# Fitting a nanobody to an ArsR family regulator

How does a nanobody grip a surface where oily side chains sit among charges of both signs? This site on a putative bacterial ArsR family transcriptional regulator mixes the two across helices and loops, so a binder must cover nonpolar patches without leaving buried charges unpaired. All structures and binding effects here are computed estimates that only experiments could confirm.

The target sequence: MPPQPSEPDAADLDLPRVLRALADPVRLDIVRYAHAHPGAPCSTILADVPKSTASHHWRVLREAGLLHQEPAGRQKLNHLRKAEVDTAYPGLLDAVLAGRE

The starting nanobody: QVQLVESGGGLVQAGGSLRLSCAASGFTFSNYNTAWFRRAPGKEREFVAAIISRGGSTYYADSVKGRFTISRDHAKNTVSLQMNSLRPEDTAVYYCAATQFLYVDVRNEEVYEYWGQGTRVTVSA

This is the structural model for those sequences.
């Protein structure tokens, strides 16, 4: 059985991967919402997005190191890894969070 | 800055109709998901209806489906709630709310950034 997709350690963040993860309007919306609402459950986000598409977006954000998902029963709670990304790439997320679509 | 102002509330007999309007300043509704919520005396605020910025899809609480219609007028930059076949249970303060978050659950009040002050609707028996 393959292991669950990992969330990279802060030392292993990869800028092209972070930038590709942010280059999508759905994922930008997720990142902005998770910043404004730490711990938001997945049921609050992606309400109008097909399940397979939603799973793809969650995985891309997790694997890029932007998002930590904490299990809570049948839900996952979403936390933006802002402190770790800011350490690796100062100013990057501030620019993303200041802009809208 | 963003402001939402509701109008159209009042007293109406059961079976009657009212049309609520929500006017926005500081933004255009075409870029926002917009919803109506209501709070009845002694109850928690509940979802009534929403209209999605992209495509204009609409969502309704089960208790109002078939009786209420949410609509958007791009030229006037307003969102309206047509309320028909009103019942005493519809008595509440009605709130207009808006959010820039495009891919969130529009029925969840926590996603809304901006709220009006509310307009009172009283439905007499």
């Amino acid at each position: 059985m393959p292991p669950q997709p990992s969330e990279p350690d802060a030392a292993d963040l990869d800028l092209p991967r972070v930038l590709r993860a942010l280059a999508d309007p759905v994922r930008l919306d997720i990142v902005r919402y998770a910043h404004a609402h730490p711990g938001a459950p997945c049921s609050t986000i992606l309400a109008d997005v097909p399940k397979s598409t939603a799973s793809h977006h969650w995985r891309v954000l997790r694997e890029a190191g932007l998002l930590h998902q904490e299990p809570a029963g049948r839900q996952k709670l979403n936390h933006l890894r802002k402190a770790e990304v800011d350490t690796a790439y100062p100013g990057l997320l501030d620019a993303v969070l200041a802009g809208r679509e | 800055q963003v402001q939402l102002v509701e109008s159209g509330g009042g007293l109406v007999q059961a079976g009657g109709s009212l049309r609520l309007s929500c006017a926005a300043s500081g933004f255009t509704f075409s870029n926002y998901n917009t919803a109506w919520f209501r709070r009845a005396p002694g109850k928690e605020r509940e979802f009534v209806a929403a209209i999605i910025s992209r495509g204009g899809s609409t969502y309704y609480a089960d208790s109002v489906k078939g009786r209420f219609t949410i609509s958007r007028d791009h030229a006037k930059n307003t969102v309206s709630l047509q309320m028909n076949s009103l019942r005493p249970e519809d008595t509440a303060v009605y709130y207009c709310a808006a959010t820039q978050f495009l891919y969130v659950d529009v029925r969840n009040e926590e996603v809304y950034e901006y709220w009006g002050q509310g307009t009172r609707v009283t439905v007499s028996a």

Numbering runs sequentially along each chain, without an antibody scheme. The nanobody initially grips through its CDR3 loop. Each mutant is made from, and compared with, the best design so far, called the template.

## Around the target's Y33 and D48

What happens with V111Y, at a CDR3 valine that rests against the target's helical Y33? The change is expected to hurt, so valine stays. The mutant has no reliable bound structure, perhaps because tyrosine needs more room than this spot offers.

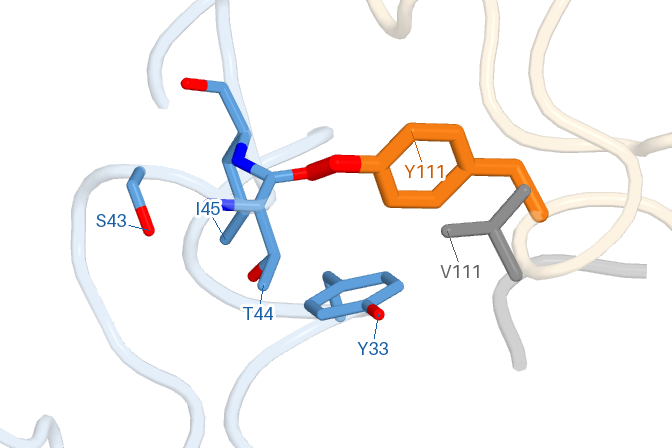
V111Y is shown with the old side chain in gray, the new one in orange, and target residues Y33, S43, T44 and I45 in blue. In every panel, a dashed line is a polar contact in that particular model; the text counts only contacts that most of the models share.

Does I52V matter, given that this CDR2 isoleucine only grazes D48 on a target loop? Little difference is expected, and the template stands. Valine also just brushes D48, and neither hydrocarbon can pair with its charge.

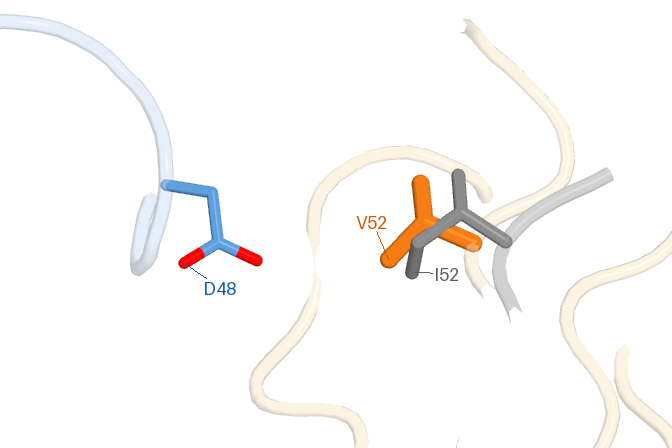
I52V appears beside the target's D48.

How does V104Y fare, replacing another CDR3 valine that leans on the target's Y33? The prediction is about even, so valine remains. Tyrosine reaches the target's D29, I30, Y33, T44 and I45, and binder Y103 picks up target P25, but binder N108 loses its hydrogen bond to target T44. The gains and the loss may cancel.

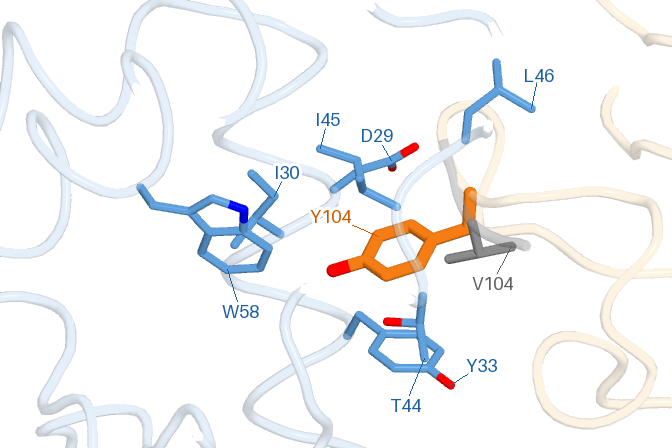
V104Y is drawn among target residues including D29, I30, Y33, T44 and I45.

What about R54Q, at a CDR2 arginine with no lasting target contact? It is expected to be neutral and is not kept. Glutamine finds no steady partner either, which probably explains the indifference.

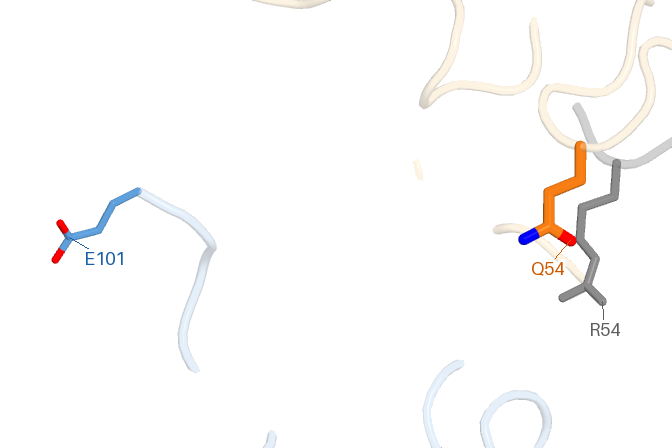
R54Q is shown with the target's E101.

What does I52R do, putting a positive charge where isoleucine skims the target's D48? It is expected to help greatly, and this mutant becomes the template. Arginine forms a salt bridge with D48. Binder Y59 also settles against D48 and binder V104 against target I45, while binder Y103 gives up a backbone hydrogen bond to target L46. The likely benefit is a long, positive side chain reaching an acid that isoleucine cannot satisfy.

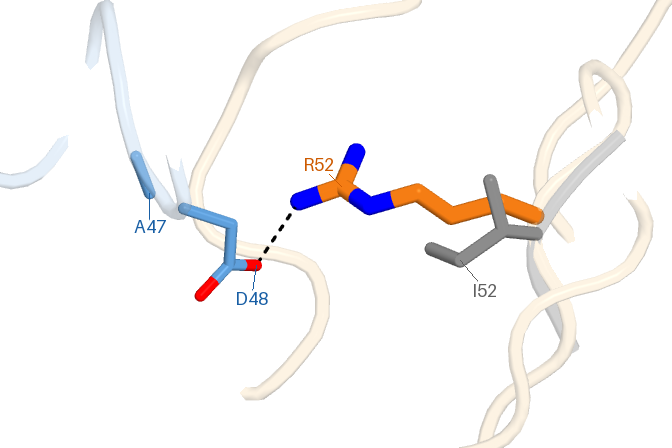
I52R appears with the target's A47 and D48.

Can R52W substitute a broad ring for that salt bridge to the target's D48? The swap is expected to hurt badly, so arginine stays. No dependable binding arrangement emerges, plausibly because tryptophan adds bulk while removing the matching charge.

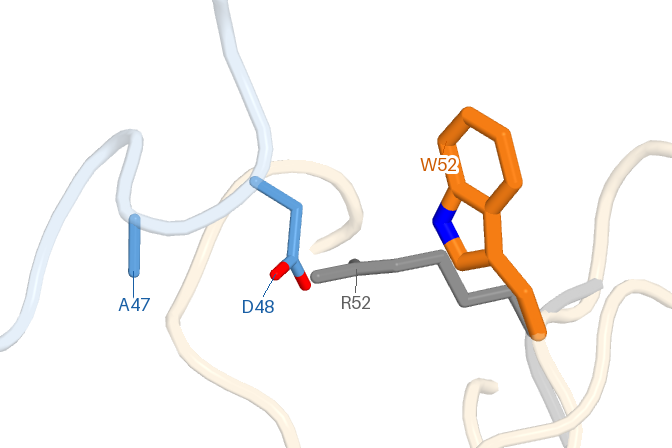
R52W is drawn near the target's A47 and D48.

And Y59R, at a CDR2 tyrosine that now lies against the target's D48 and hydrogen bonds to it? This is expected to hurt considerably and is dropped. The new arginine holds no steady contact, and binder R107 loses the salt bridge it makes to D48 in the template, although binder R52 and Y103 gain contacts with that loop. With arginines already at D48, more positive charge may simply crowd the site.

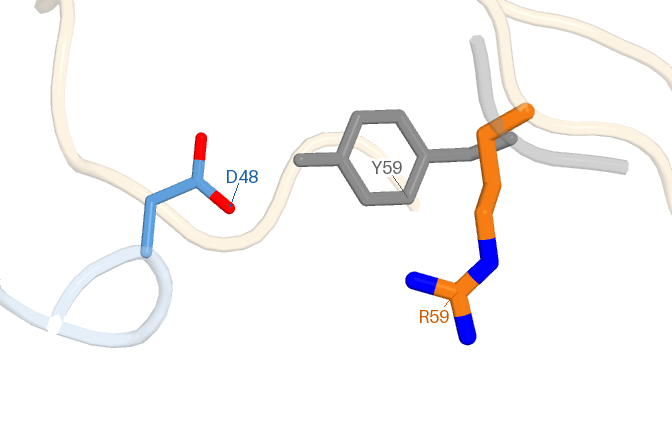
Y59R is shown beside the target's D48.

## The target's helix from V26 to Y33

What follows from Y103V? This CDR3 tyrosine presses on the target's V26 and D29, with backbone hydrogen bonds to D29 and A47. Valine is expected to hurt severely, and the template is unchanged. The complex cannot be placed with confidence; a short, branched side chain may fail to reach the helix or may distort the loop.

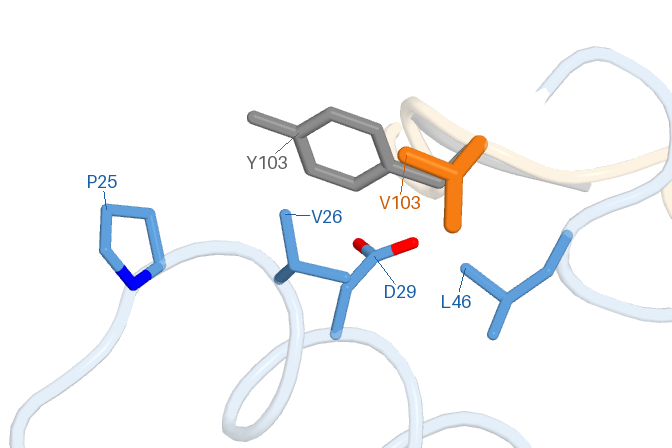
Y103V appears with the target's P25, V26, D29 and L46.

How does the site respond to F101R, where a CDR3 phenylalanine lies across the target's R32 and Y33? The change is expected to hurt greatly, so the ring stays. There is no trustworthy bound structure, but losing aromatic packing and putting positive charge beside R32 are plausible causes.

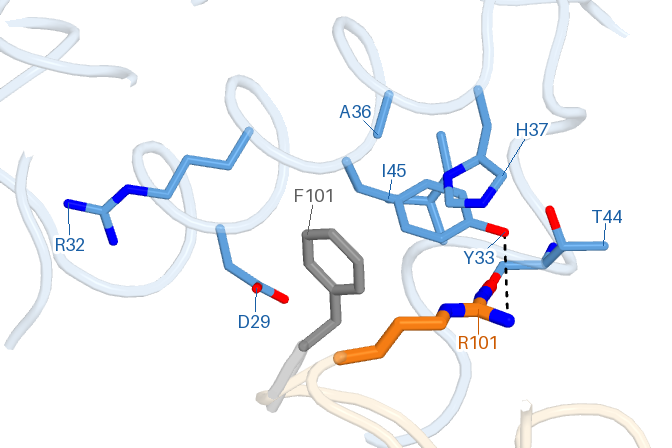
F101R is drawn among target residues including D29, R32, Y33 and H37.

What does V111W make of the valine's contact with the target's Y33? Tryptophan is expected to hurt badly and is discarded. As with tyrosine, no convincing complex results, suggesting that large rings fit poorly here.

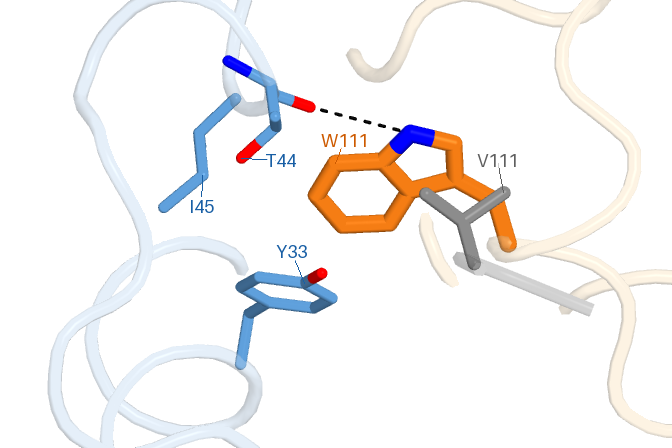
V111W is shown with the target's Y33, T44 and I45.

## The target's stretch from T44 to D48

What if R52S puts a small polar group in place of the arginine paired with the target's D48? Serine is expected to hurt a great deal, and arginine is retained. The position loses steady contact, while binder Y59, Y103 and V104 shed contacts with target D48, A47 and I45, respectively. The salt bridge may therefore help seat neighboring parts of the interface.

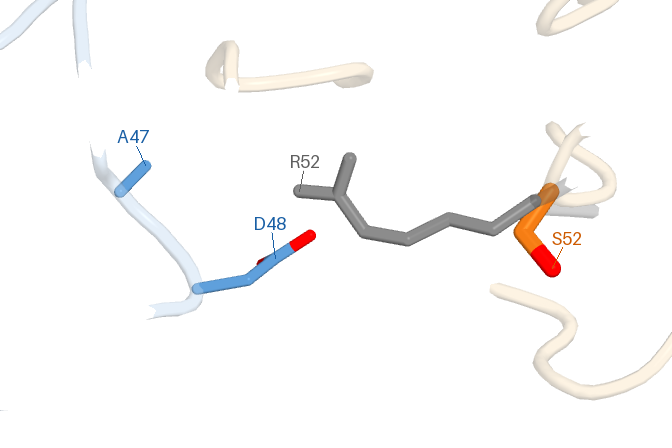
R52S appears near the target's A47 and D48.

How does D105S play out? This CDR3 aspartate nestles against the target's T44 and A47, sharing a backbone hydrogen bond with T44. The change is expected to hurt substantially, so aspartate stays. Serine still touches A47, but its backbone bond shifts to target I45. Despite new contacts elsewhere, binder Y59 lets go of target D48 and binder Y103 loses its bond to A47. Aspartate seems to keep the chains aligned.

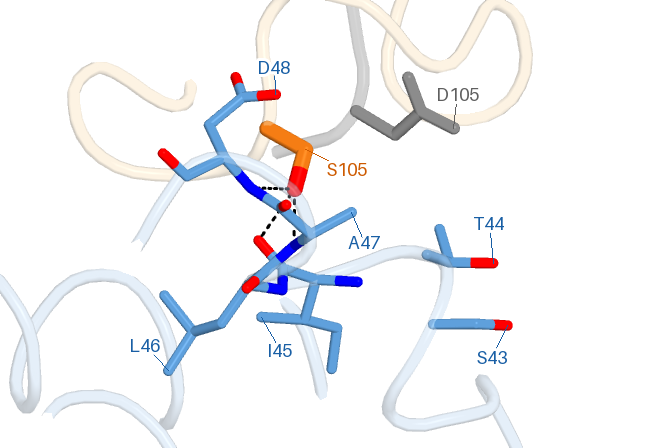
D105S is drawn along target residues S43 through D48.

## Near the target's Y33 and H37

Does E110M make a difference, at a CDR3 glutamate that only brushes the target's Y33 and H37? It is expected to hurt sharply and is set aside. Methionine merely grazes H37. Binder F101 gains target A36, and binder Y103 moves its backbone bond from target A47 to L46, while binder V104 and N108 lose target I45 and T44. The local contacts do not explain so large an effect; glutamate may support the loop's shape.

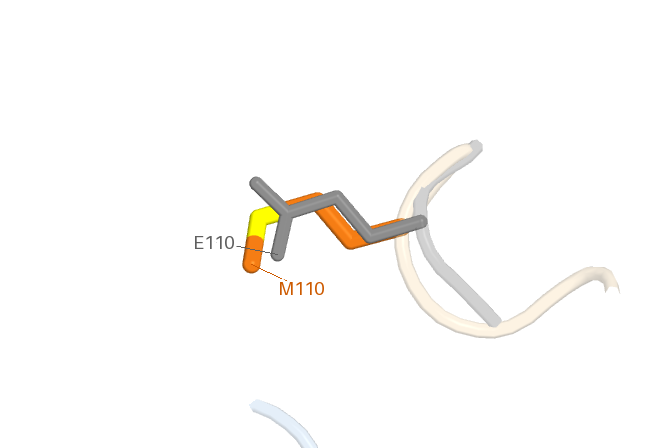
E110M is shown with no target residue close enough to draw.

Can F101N replace the ring on the target's R32 and Y33 with a small amide? This is expected to hurt heavily, so phenylalanine remains. Asparagine touches Y33 and hydrogen bonds to the backbone of target D29, but leaves R32. Among other shifts, binder Y59 loses target D48. A new hydrogen bond apparently cannot repay the loss of a broad, flat surface.

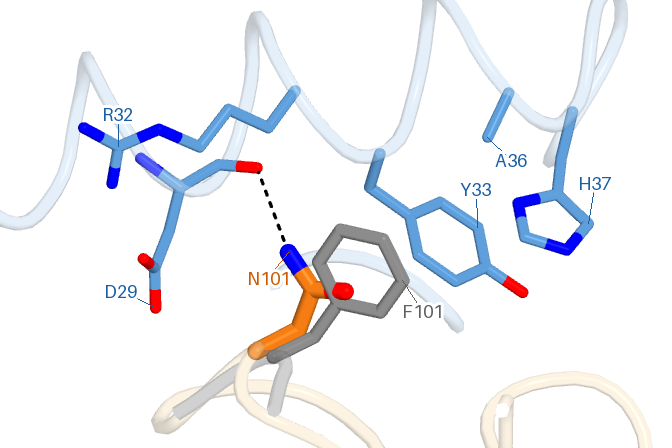
F101N appears with the target's D29, R32, Y33, A36 and H37.

## The binder's CDR1 and the front of CDR3

What comes of F29S, at a CDR1 phenylalanine with no stable target contact? Serine is expected to help, and it joins R52 in the template. It has no steady target partner either, while binder Y59 loses its hydrogen bond to target D48 and binder Q100 stops packing against target R100. These contacts do not explain the gain, which may be indirect.

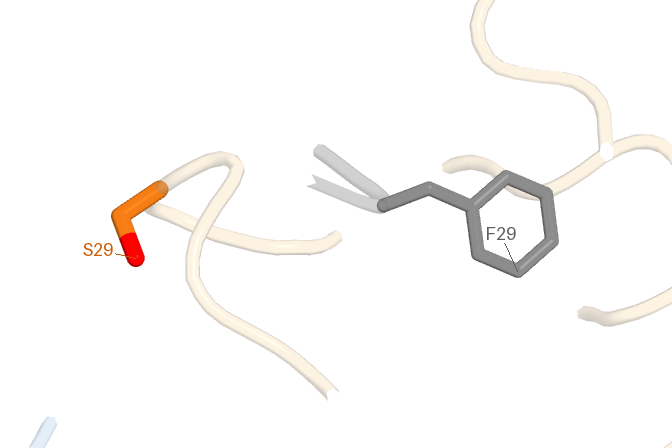
F29S is shown with the old binder laid onto the new pose and no target residue near enough to draw.

What is the effect of Q100E, where the binder's glutamine makes a backbone hydrogen bond to the target's R100? Essentially no change is expected, and glutamine stays. Glutamate keeps that bond without adding a salt bridge, so its charge seems to go unused.

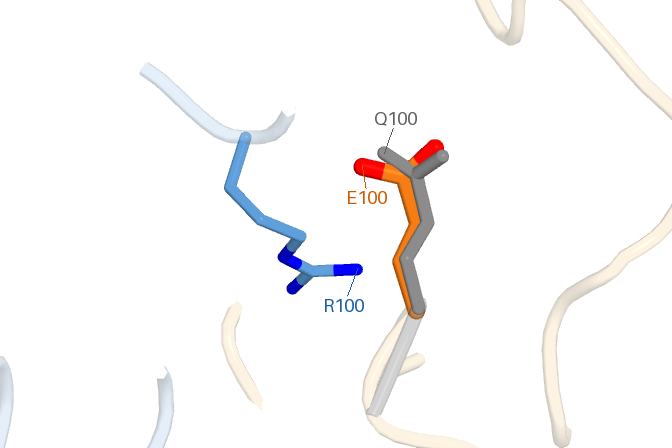
The binder's Q100E is drawn beside the target's R100.

How about F101Q, with the phenylalanine now touching the target's R32, Y33 and R100? Glutamine is expected to hurt severely and is not adopted. No reliable complex is predicted. Together with arginine and asparagine, it suggests that polar side chains cannot stand in for this ring.

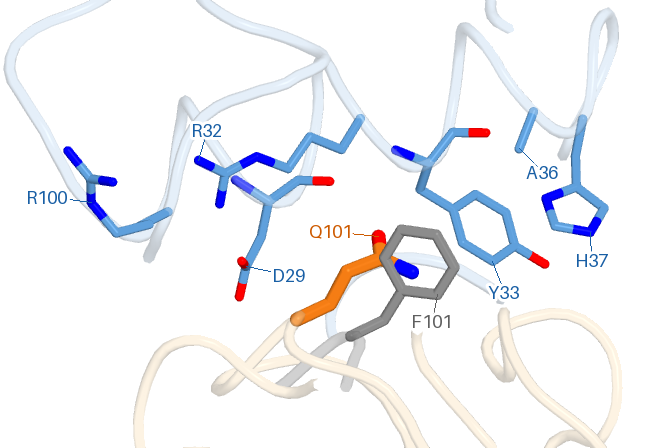
F101Q appears among target residues including R32, Y33 and R100.

Where does Y103L lead, when the tyrosine rests on the target's V26 and D29 and shares a backbone bond with A47? Leucine is expected to hurt, so tyrosine stays. It keeps the A47 bond and touches target V26, L46 and V49, but leaves D29. Binder Y59 regains its hydrogen bond to target D48 as binder R107 loses its salt bridge there. Nonpolar bulk seems to do only part of the ring's job.

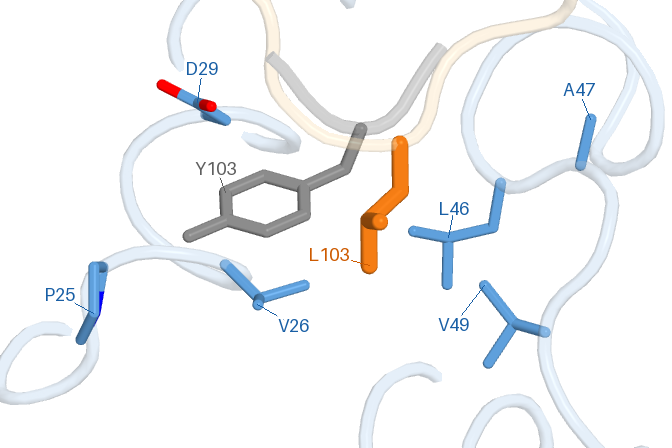
Y103L is shown with target residues including V26, D29, L46, A47 and V49.

Does Y103V behave differently with the binder's S29 in place, replacing the same contacts with target V26, D29 and A47? Again it is expected to hurt greatly, leaving the template intact. The bound arrangement is once more uncertain, consistent with valine covering even less of the ring's space than leucine.

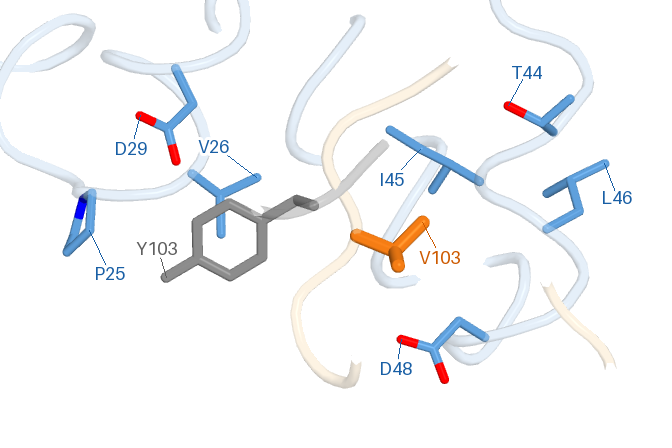
Y103V is drawn among target residues including P25, V26, D29 and L46.

## What this target wants

The best design carries I52R and F29S, and is predicted to bind far better than the starting nanobody.

Its sequence: QVQLVESGGGLVQAGGSLRLSCAASGFTSSNYNTAWFRRAPGKEREFVAAIRSRGGSTYYADSVKGRFTISRDHAKNTVSLQMNSLRPEDTAVYYCAATQFLYVDVRNEEVYEYWGQGTRVTVSA

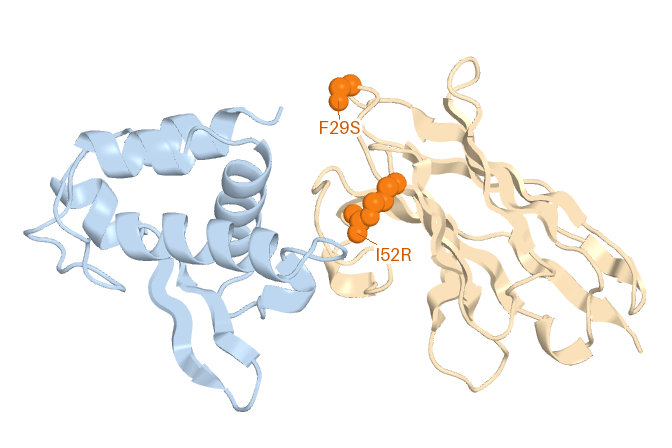
The whole final complex shows the target in pale blue and the binder in pale orange, with the changed side chains, S29 and R52, as orange spheres.

The predictions favor a CDR3 that spreads across the target's helices while CDR2 engages its acidic loop. On the binder, that means arginine at 52 and tyrosine at 59, joining R107 around target D48. It also means aromatic rings at 101 and 103, against target R32 and Y33 and target V26 and D29, respectively, and a compact valine at 111 beside Y33. The binder's acidic D105 and E110 are worth preserving, and serine at 29 is favored for reasons the contacts leave open.

Binder positions 54, 100 and 104 tolerate the changes tried without gaining from them. The predictions argue against large rings at 111, polar replacements at 101, smaller aliphatic side chains at 103, arginine at 59, and giving up the positive charge at 52.